# Reading a minibinder's interface with NADH-quinone oxidoreductase subunit E

A tyrosine on a loop of NADH-quinone oxidoreductase subunit E, a component of respiratory complex I, is the landmark of this binding site. A phenylalanine precedes it, and nearby helices and strands offer a mix of nonpolar and polar side chains. Against this target we compare a series of variants of a 68-residue helical minibinder. All the structures and binding outcomes here come from computation, and none has been measured.

Target sequence: MTQPPGQPVFIRLGPPPDEPNQFVVEGAPRSYPPDVLARLEVDAKEIIGRYPDRRSALLPLLHLVQGEDSYLTPAGLRFCADQLGLTGAEVSAVASFYTMYRRRPTGEYLVGVCTNTLCAVMGGDAIFDRLKEHLGVGHDETTSDGVVTLQHIECNAACDYAPVVMVNWEFFDNQTPESARELVDSLRSDTPKAPTRGAPLCGFRQTSRILAGLPDQRPDEGQGGPGAPTLAGLQVARKNDMQAPPTPGADE

Starting binder sequence: GNDFDDFDPDDPEDRFEAELFLDYIRYVYFGGNPEPEDFDEILYLIRKEFMMNPSDELKEFIYDYLFN

Here is the predicted structure of the unmutated complex.
């Protein structure tokens, strides 16, 4: 048995202003072993070198360490601070500002259900409730097999395709409670469904490396082709070829 | 919401956080400087990250930062 009973999750009520009252998952790494550190330093040097001001590389470095650990750990935050000459407080403030950074371990697939006002009216609340019941987990919790982490999100940017379910920041449009169930079941299988927009999924840690701006160079394995799922989503946004399709019989 | 709901272009912290994200978009999404015709796509990326519609003040700041 490897799952500790009563996994302690320290739930915060609001962020601290200037005092270090950071939620820290029990057992979270506080330092990296030398071989991990050496590897991260190689990647960090490549990332930082793209920026005229090295401090501007904080966001991609946070994605780098999130890809290493599946979330932002004390070790990861310290690494970013050391690489950029920032204080731990400066790094933590930025990390808390952005929604893409996890402070708790993330499974293979992060599944976000939009429960914003429009999405909720269109069925987002029903989807989220169905997935909680189906998966046996609540908000920001991970299934016991480590595959699915469920969360609700408040996304105003996806209103045309509500209700939207996000998996590792790829979007599945026009979901229902049943289609969302089928989607999460596929994530636990060998054949995950393809996103409505973007490229085929890959795991959360690889997605985070792609969001750090690192090439998806998985030699001889998996999808292996050009454009990993998240990078393909970036390329689509960059090209403007994937503008929202015209709605039949609607204005836009 | 998110931390840009009440974006104030005169607040140095708001400006710093916006510029940090815009530099991330510039170098990760565009591999360099975007063009003004990319503005709607940039607004989409901001909406996606912050899950909000940018205010007119934030839109003006973004445009000036990237293109002026």
């Amino acid at each position: 048995m490897t799952q500790p009973p009563g996994q302690p999750v320290f739930i915060r009520l609001g962020p601290p202003p200037d005092e270090p009252n950071q939620f820290v998952v029990e057992g979270a790494p506080r330092s990296y072993p030398p071989d991990v550190l050496a590897r991260l330093e190689v990647d960090a040097k490549e990332i930082i070198g793209r920026y005229p001001d090295r401090r501007s590389a904080l966001l991609p470095l946070l994605h780098l360490v999130q890809g290493e650990d599946s979330y932002l750990t004390p070790a990861g935050l310290r690494f970013c601070a050391d690489q950029l000459g920032l204080t731990g407080a400066e790094v933590s403030a930025v990390a808390s500002f952005y929604t893409m950074y996890r402070r708790r371990p993330t499974g293979e697939y992060l599944v976000g259900v939009c429960t914003n006002t429009l999405c909720a009216v269109m069925g987002g609340d029903a989807i989220f409730d169905r997935l909680k019941e189906h998966l046996g987990v609540g908000h920001d919790e991970t299934t016991s097999d480590g595959v699915v982490t469920l969360q609700h999100i408040e996304c105003n940017a996806a209103c045309d395709y509500a209700p939207v379910v996000m998996v590792n920041w790829e979007f599945f449009d026009n979901q229902t409670p049943e289609s969302a169930r089928e989607l999460v079941d596929s994530l636990r299988s060998d054949t995950p469904k393809a996103p409505t927009r973007g490229a085929p999924l890959c795991g959360f840690r690889q997605t985070s490396r792609i969001l750090a701006g690192l090439p998806d160079q998985r030699p001889d394995e998996g999808q292996g082709g050009p454009g990993a799922p998240t990078l393909a989503g970036l390329q689509v946004a960059r090209k403007n070829d994937m503008q929202a399709p015209p709605t039949p019989g609607a204005d836009e | 919401g998110n931390d840009f709901d009440d974006f104030d272009p005169d607040d140095p912290e708001d400006r710093f956080e916006a510029e940090l994200f815009l530099d991330y978009i510039r170098y990760v999404y565009f591999g360099g400087n975007p063009e003004p015709e990319d503005f709607d796509e940039i607004l989409y990326l901001i909406r996606k990250e912050f899950m909000m519609n940018p205010s007119d003040e934030l839109k003006e700041f973004i445009y000036d930062y990237l293109f002026n």

The tyrosine is the target's Y98, and the binder meets it with E17 and F21 of helix 1 and F50 of helix 2. Each variant makes one change to the template, meaning the best design so far.

## Helix 1 and the loop after it

How is binding affected by Y29F? Positively, the prediction says. The binder's Y29, in helix 1, has no consistent partner, whereas F29 rests against the target's L231. The binder also shifts, bringing its F50 onto the target's L59. Removing the hydroxyl plausibly makes the ring a better neighbor for leucine, though the shift may contribute too. This variant becomes the template.

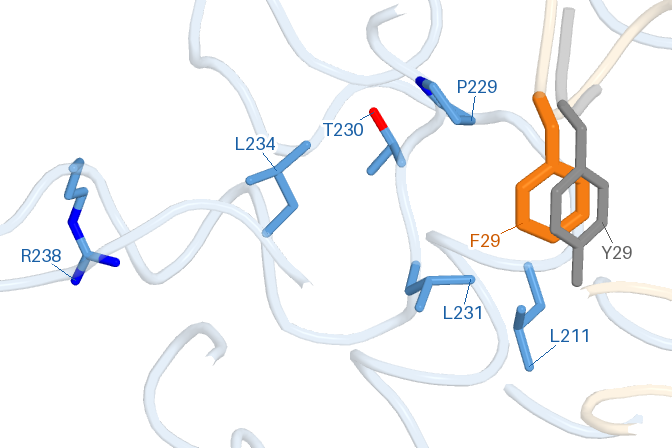
Y29F near the target's L211, L231, L234 and R238, with the old side chain gray, the new one orange and target residues blue. The close-ups each come from a single predicted structure, whose polar contacts are dashed; the discussion ignores those that don't recur across predictions.

After E35D, how well does the binder bind? Probably about as well as before, going by the prediction. Neither acid holds a contact with the target from this loop position. The binder moves and its F50 leaves the target's L59, at no apparent cost. The template keeps E35.

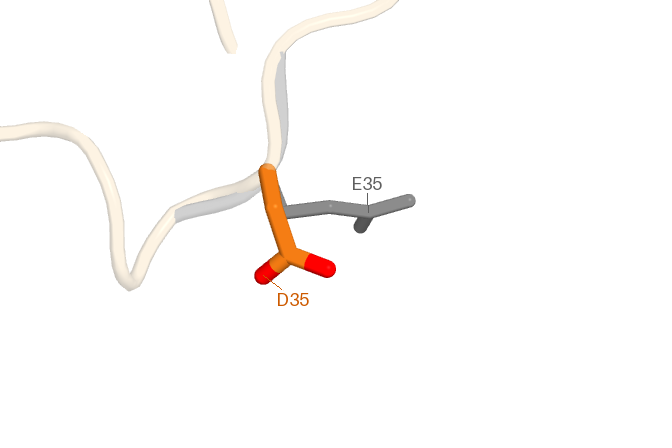
E35D, with the old binder laid onto the new pose and no target residue close enough to draw.

How does the F21M variant compare with the template in predicted affinity? It outperforms the template. Both side chains lie against the target's Y98 from helix 1, but the pose adjusts: binder F16 gains the target's V94 and binder L20 gains L58, while binder V28 loses G213. Flexible methionine may let the helix settle onto this nonpolar surface more comfortably than a rigid ring does. M21 is carried forward.

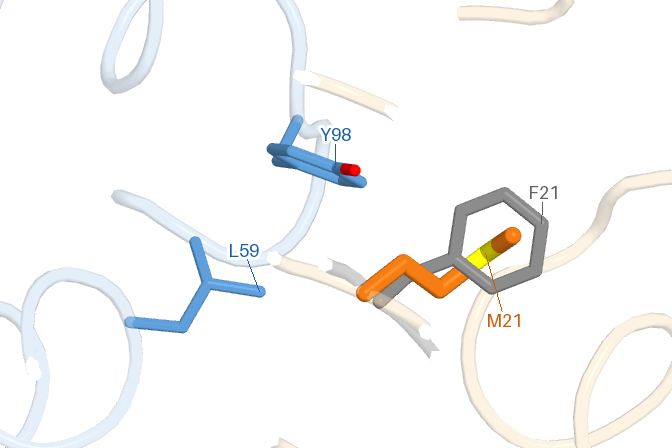
F21M beside the target's L59 and Y98.

Is predicted binding lower or higher after D23F? Lower. In helix 1, D23 touches the target's Y51 and S56 and forms a hydrogen bond with the serine. Phenylalanine keeps both neighbors and adds P52, but its side chain cannot make that bond. Contacts also rearrange elsewhere, with binder F16 leaving the target's V94 and binder M51 trading I153 for W169. The missing bond and the displacement could each explain the decline, and D23 stays.

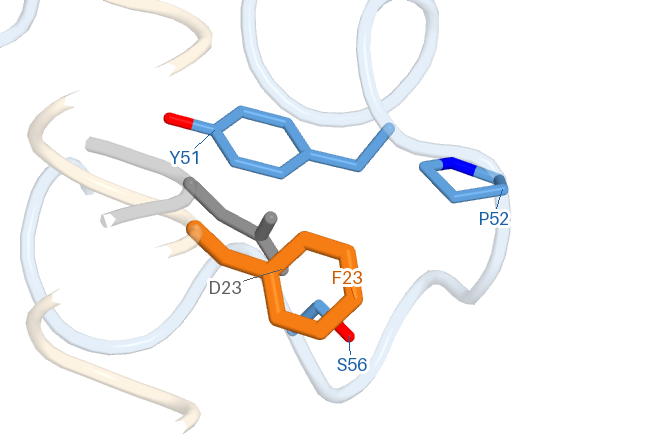
D23F with the target's Y51, P52 and S56.

## Helix 2 and the chain beyond it

What does R47V do to binding? It is predicted to harm it severely. The binder's R47, in helix 2, lies against the target's A157. With valine, the binder cannot be placed reliably on the target, so there are no new contacts to interpret. A short, branched side chain may lack the necessary reach, and valine is also less suited to a helix, but these are only inferences. The template retains R47.

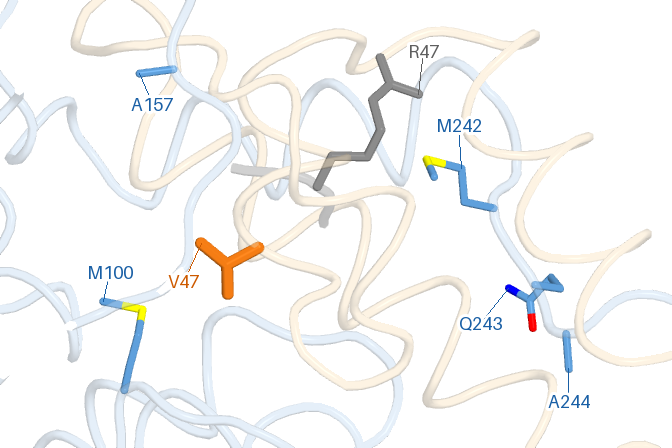
R47V with the target's M100, A157, M242, Q243 and A244.

How well should the binder hold on after D56W? About as well as before, in the model. This helix 3 position makes no lasting contact as either aspartate or tryptophan, so the large ring seems to have nothing on the target to cover. The change is set aside.

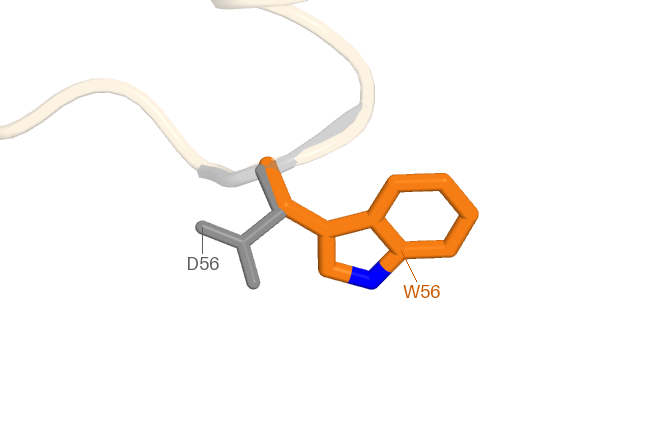
D56W, with the old binder overlaid on the new pose and no target residue near enough to show.

Where does the N53Y variant stand against the template? Its predicted affinity is a close match. The binder's loop residue N53 sits against the target's N156, which tyrosine only grazes. Meanwhile, binder N2 picks up the target's F97. These small differences may offset each other, and N53 remains.

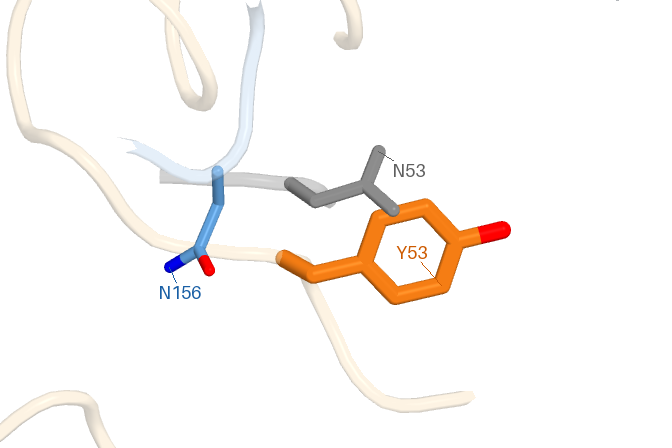
N53Y next to the target's N156.

Does E41D lower or raise computed binding? Neither; it is essentially the same. In the template, E41 of helix 2 reaches the target's L234. Aspartate, one carbon shorter, loses that contact, which suggests that it contributes little. The template is unchanged.

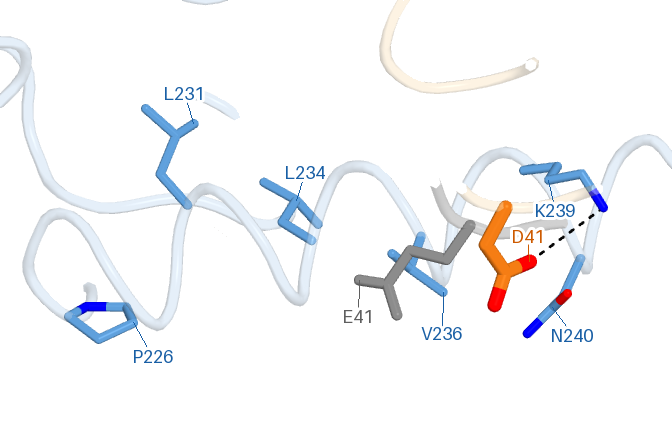
E41D with target residues including L231, L234, V236 and K239.

## Helix 1 around the target's F97 and Y98

How is predicted binding affected by E17D? It isn't, really. Both acids lean on the target's F97 and keep a backbone hydrogen bond to Y98. Shortening the side chain preserves its charge and its partners, which fits the unchanged result. The variant is not adopted.

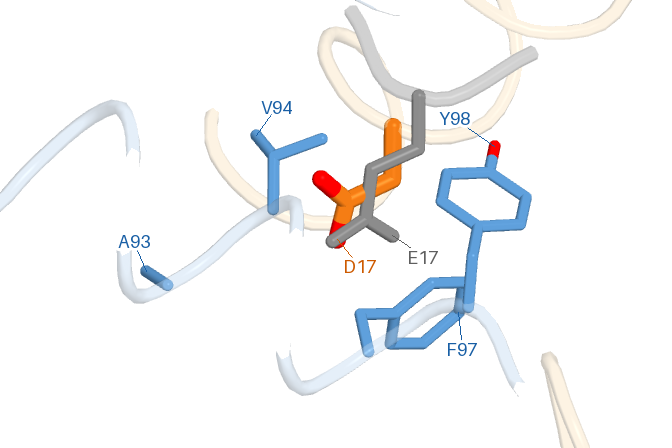
E17D among the target's A93, V94, F97 and Y98.

With A18M, how well is the binder expected to bind? Probably much as before. Alanine only brushes the target's Y98, and methionine does no more, although the pose shifts. Extra length apparently finds no useful surface here, so A18 stays.

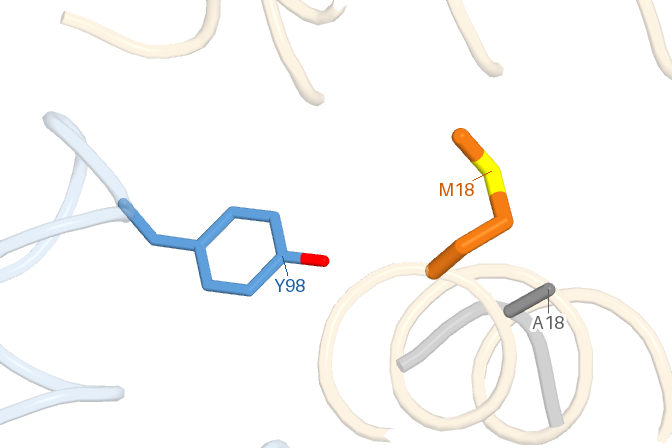
A18M beside the target's Y98.

How does the E17L variant measure up to the template? It comes out ahead in predicted affinity. Leucine preserves the contact with the target's F97 and the backbone hydrogen bond to Y98, and in a shifted pose it also reaches V94. Since glutamate and aspartate fare alike, the likely advantage is nonpolar character: leucine can cover valine and phenylalanine without pulling a charge out of water. L17 joins F29 and M21 in the template.

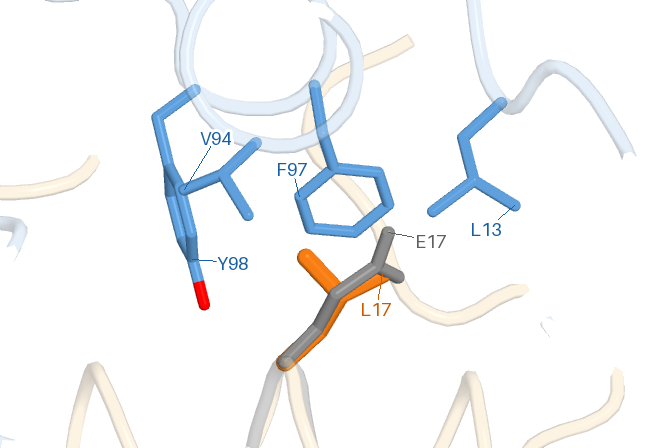
E17L near the target's L13, V94, F97 and Y98, with the old binder laid onto the new pose.

Is modelled binding weaker or stronger after E13Q? It is essentially the same. The binder's E13 just skims the target's I11, and glutamine has no regular partner once the binder shifts. Neither the charge nor that faint contact appears important. The template keeps E13.

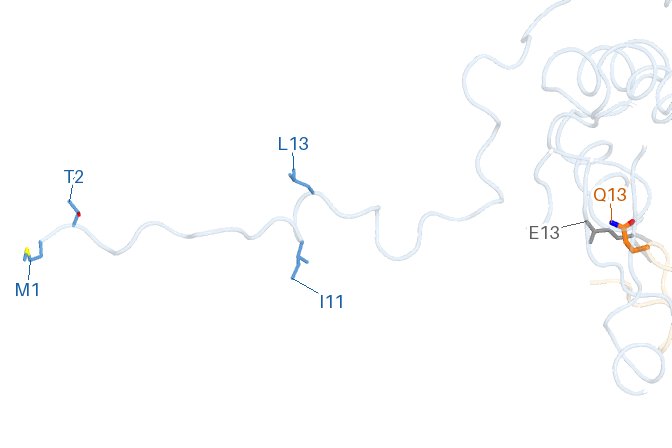
E13Q with the target's M1, T2, I11 and L13.

## Aromatic side chains of helices 1 and 2

What effect does Y24E have on predicted binding? Hardly any. The binder's Y24 nestles among the target's L59, P60, H63 and L211, with a hydrogen bond to the backbone of L211. Glutamate keeps only P60 and bonds to Y51 instead. As the pose moves, binder N2 gains hydrogen bonds to the target's T99, while other contacts lapse, including that of binder M21 with Y98. New polar interactions may compensate for lost packing, though the contacts alone would not foretell a tie. Y24 is retained.

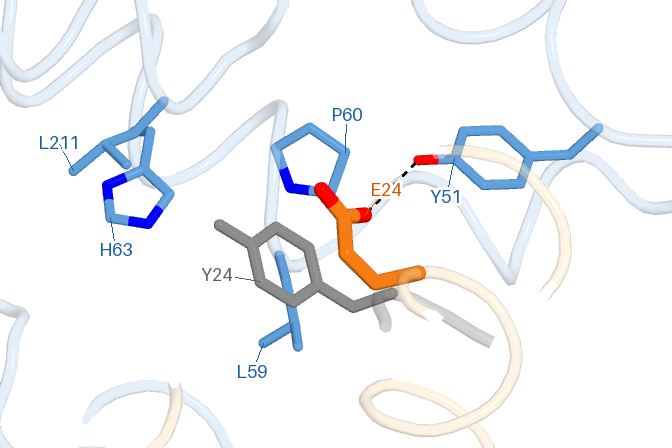
Y24E among the target's Y51, L59, P60, H63 and L211.

After F30Y, how well does the binder bind? It is expected to do about as well as before. Neither ring engages the target consistently from this helix 1 position, so the added hydroxyl seems to make no difference. F30 stays.

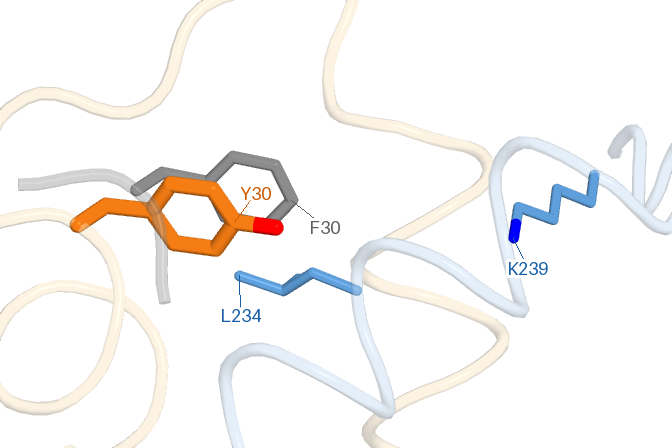
F30Y with the target's L234 and K239.

How does the Y27D variant compare with the template? The two are closely matched in computed affinity. The binder's Y27 lies against the target's Y51 and P52. Aspartate gives up P52 but forms a salt bridge with R50 and a hydrogen bond with Y51, and the accompanying shift brings binder F16 to the target's R55. This patch appears to accept either ring packing or polar pairing. With no clear gain, the template keeps Y27.

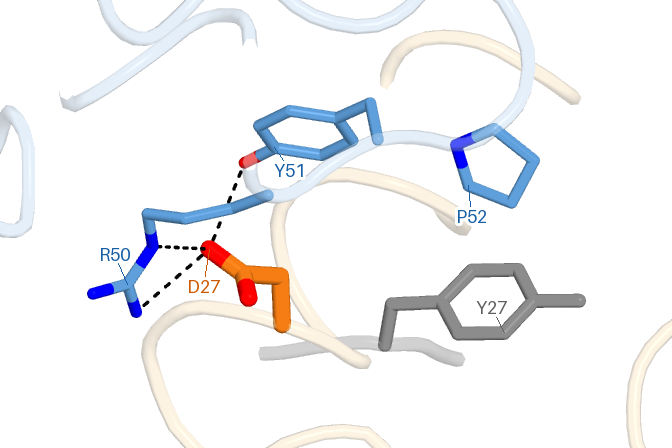
Y27D beside the target's R50, Y51 and P52.

Is binding lower or higher after F50L? Lower, by the prediction. From helix 2, F50 spans the target's L59, Y98 and M100, while leucine reaches only Y98. The binder shifts, its V28 meeting the target's P60 and its K48 meeting W169, but this evidently does not make up the loss. The broad ring probably fills the space better than leucine can, and F50 is kept.

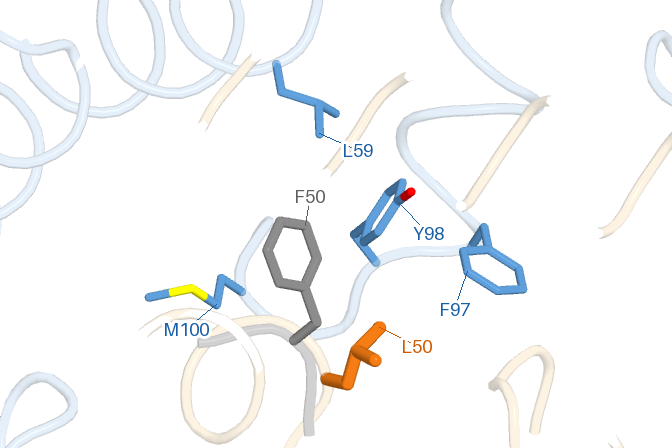
F50L among the target's L59, F97, Y98 and M100.

## The interface as a whole

The best design of the series is E17L/F21M/Y29F. It is predicted to bind far better than the starting binder, and its interface is modelled with confidence.

Final binder sequence: GNDFDDFDPDDPEDRFLAELMLDYIRYVFFGGNPEPEDFDEILYLIRKEFMMNPSDELKEFIYDYLFN

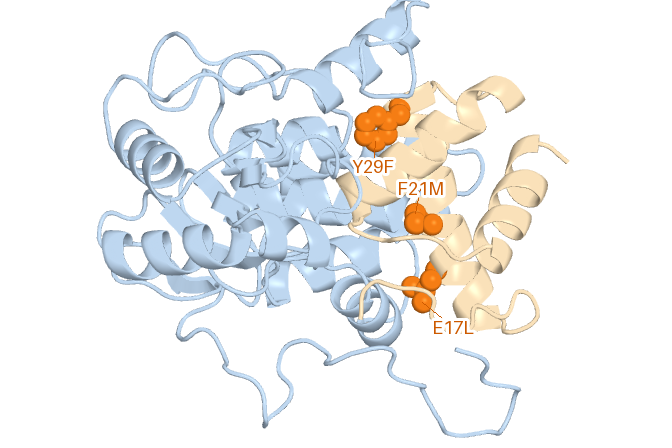
The final complex, with the target pale blue, the binder pale orange and the side chains that differ from the start as orange spheres.

What does this target want from a binder? The predictions favor nonpolar side chains over the target's L59, V94, F97 and Y98: leucine at binder position 17, flexible methionine at 21 and a broad phenylalanine at 50, with L20 packing alongside. They also prefer phenylalanine to tyrosine at 29, although its contact with the target's L231 is absent from the final model, leaving the reason uncertain.

On either side, they favor binder D23, hydrogen-bonded to the target's S56, and the long R47 against the target's N156 and A157. Binder positions 24 and 27 each accept tyrosine or an acid when changed singly, and the changes tried at 13, 18, 30, 35, 41, 53 and 56 make little difference. The predictions argue against a bulky ring at 23, against trimming the ring at 50 to leucine and, most strongly, against a short, branched valine at 47.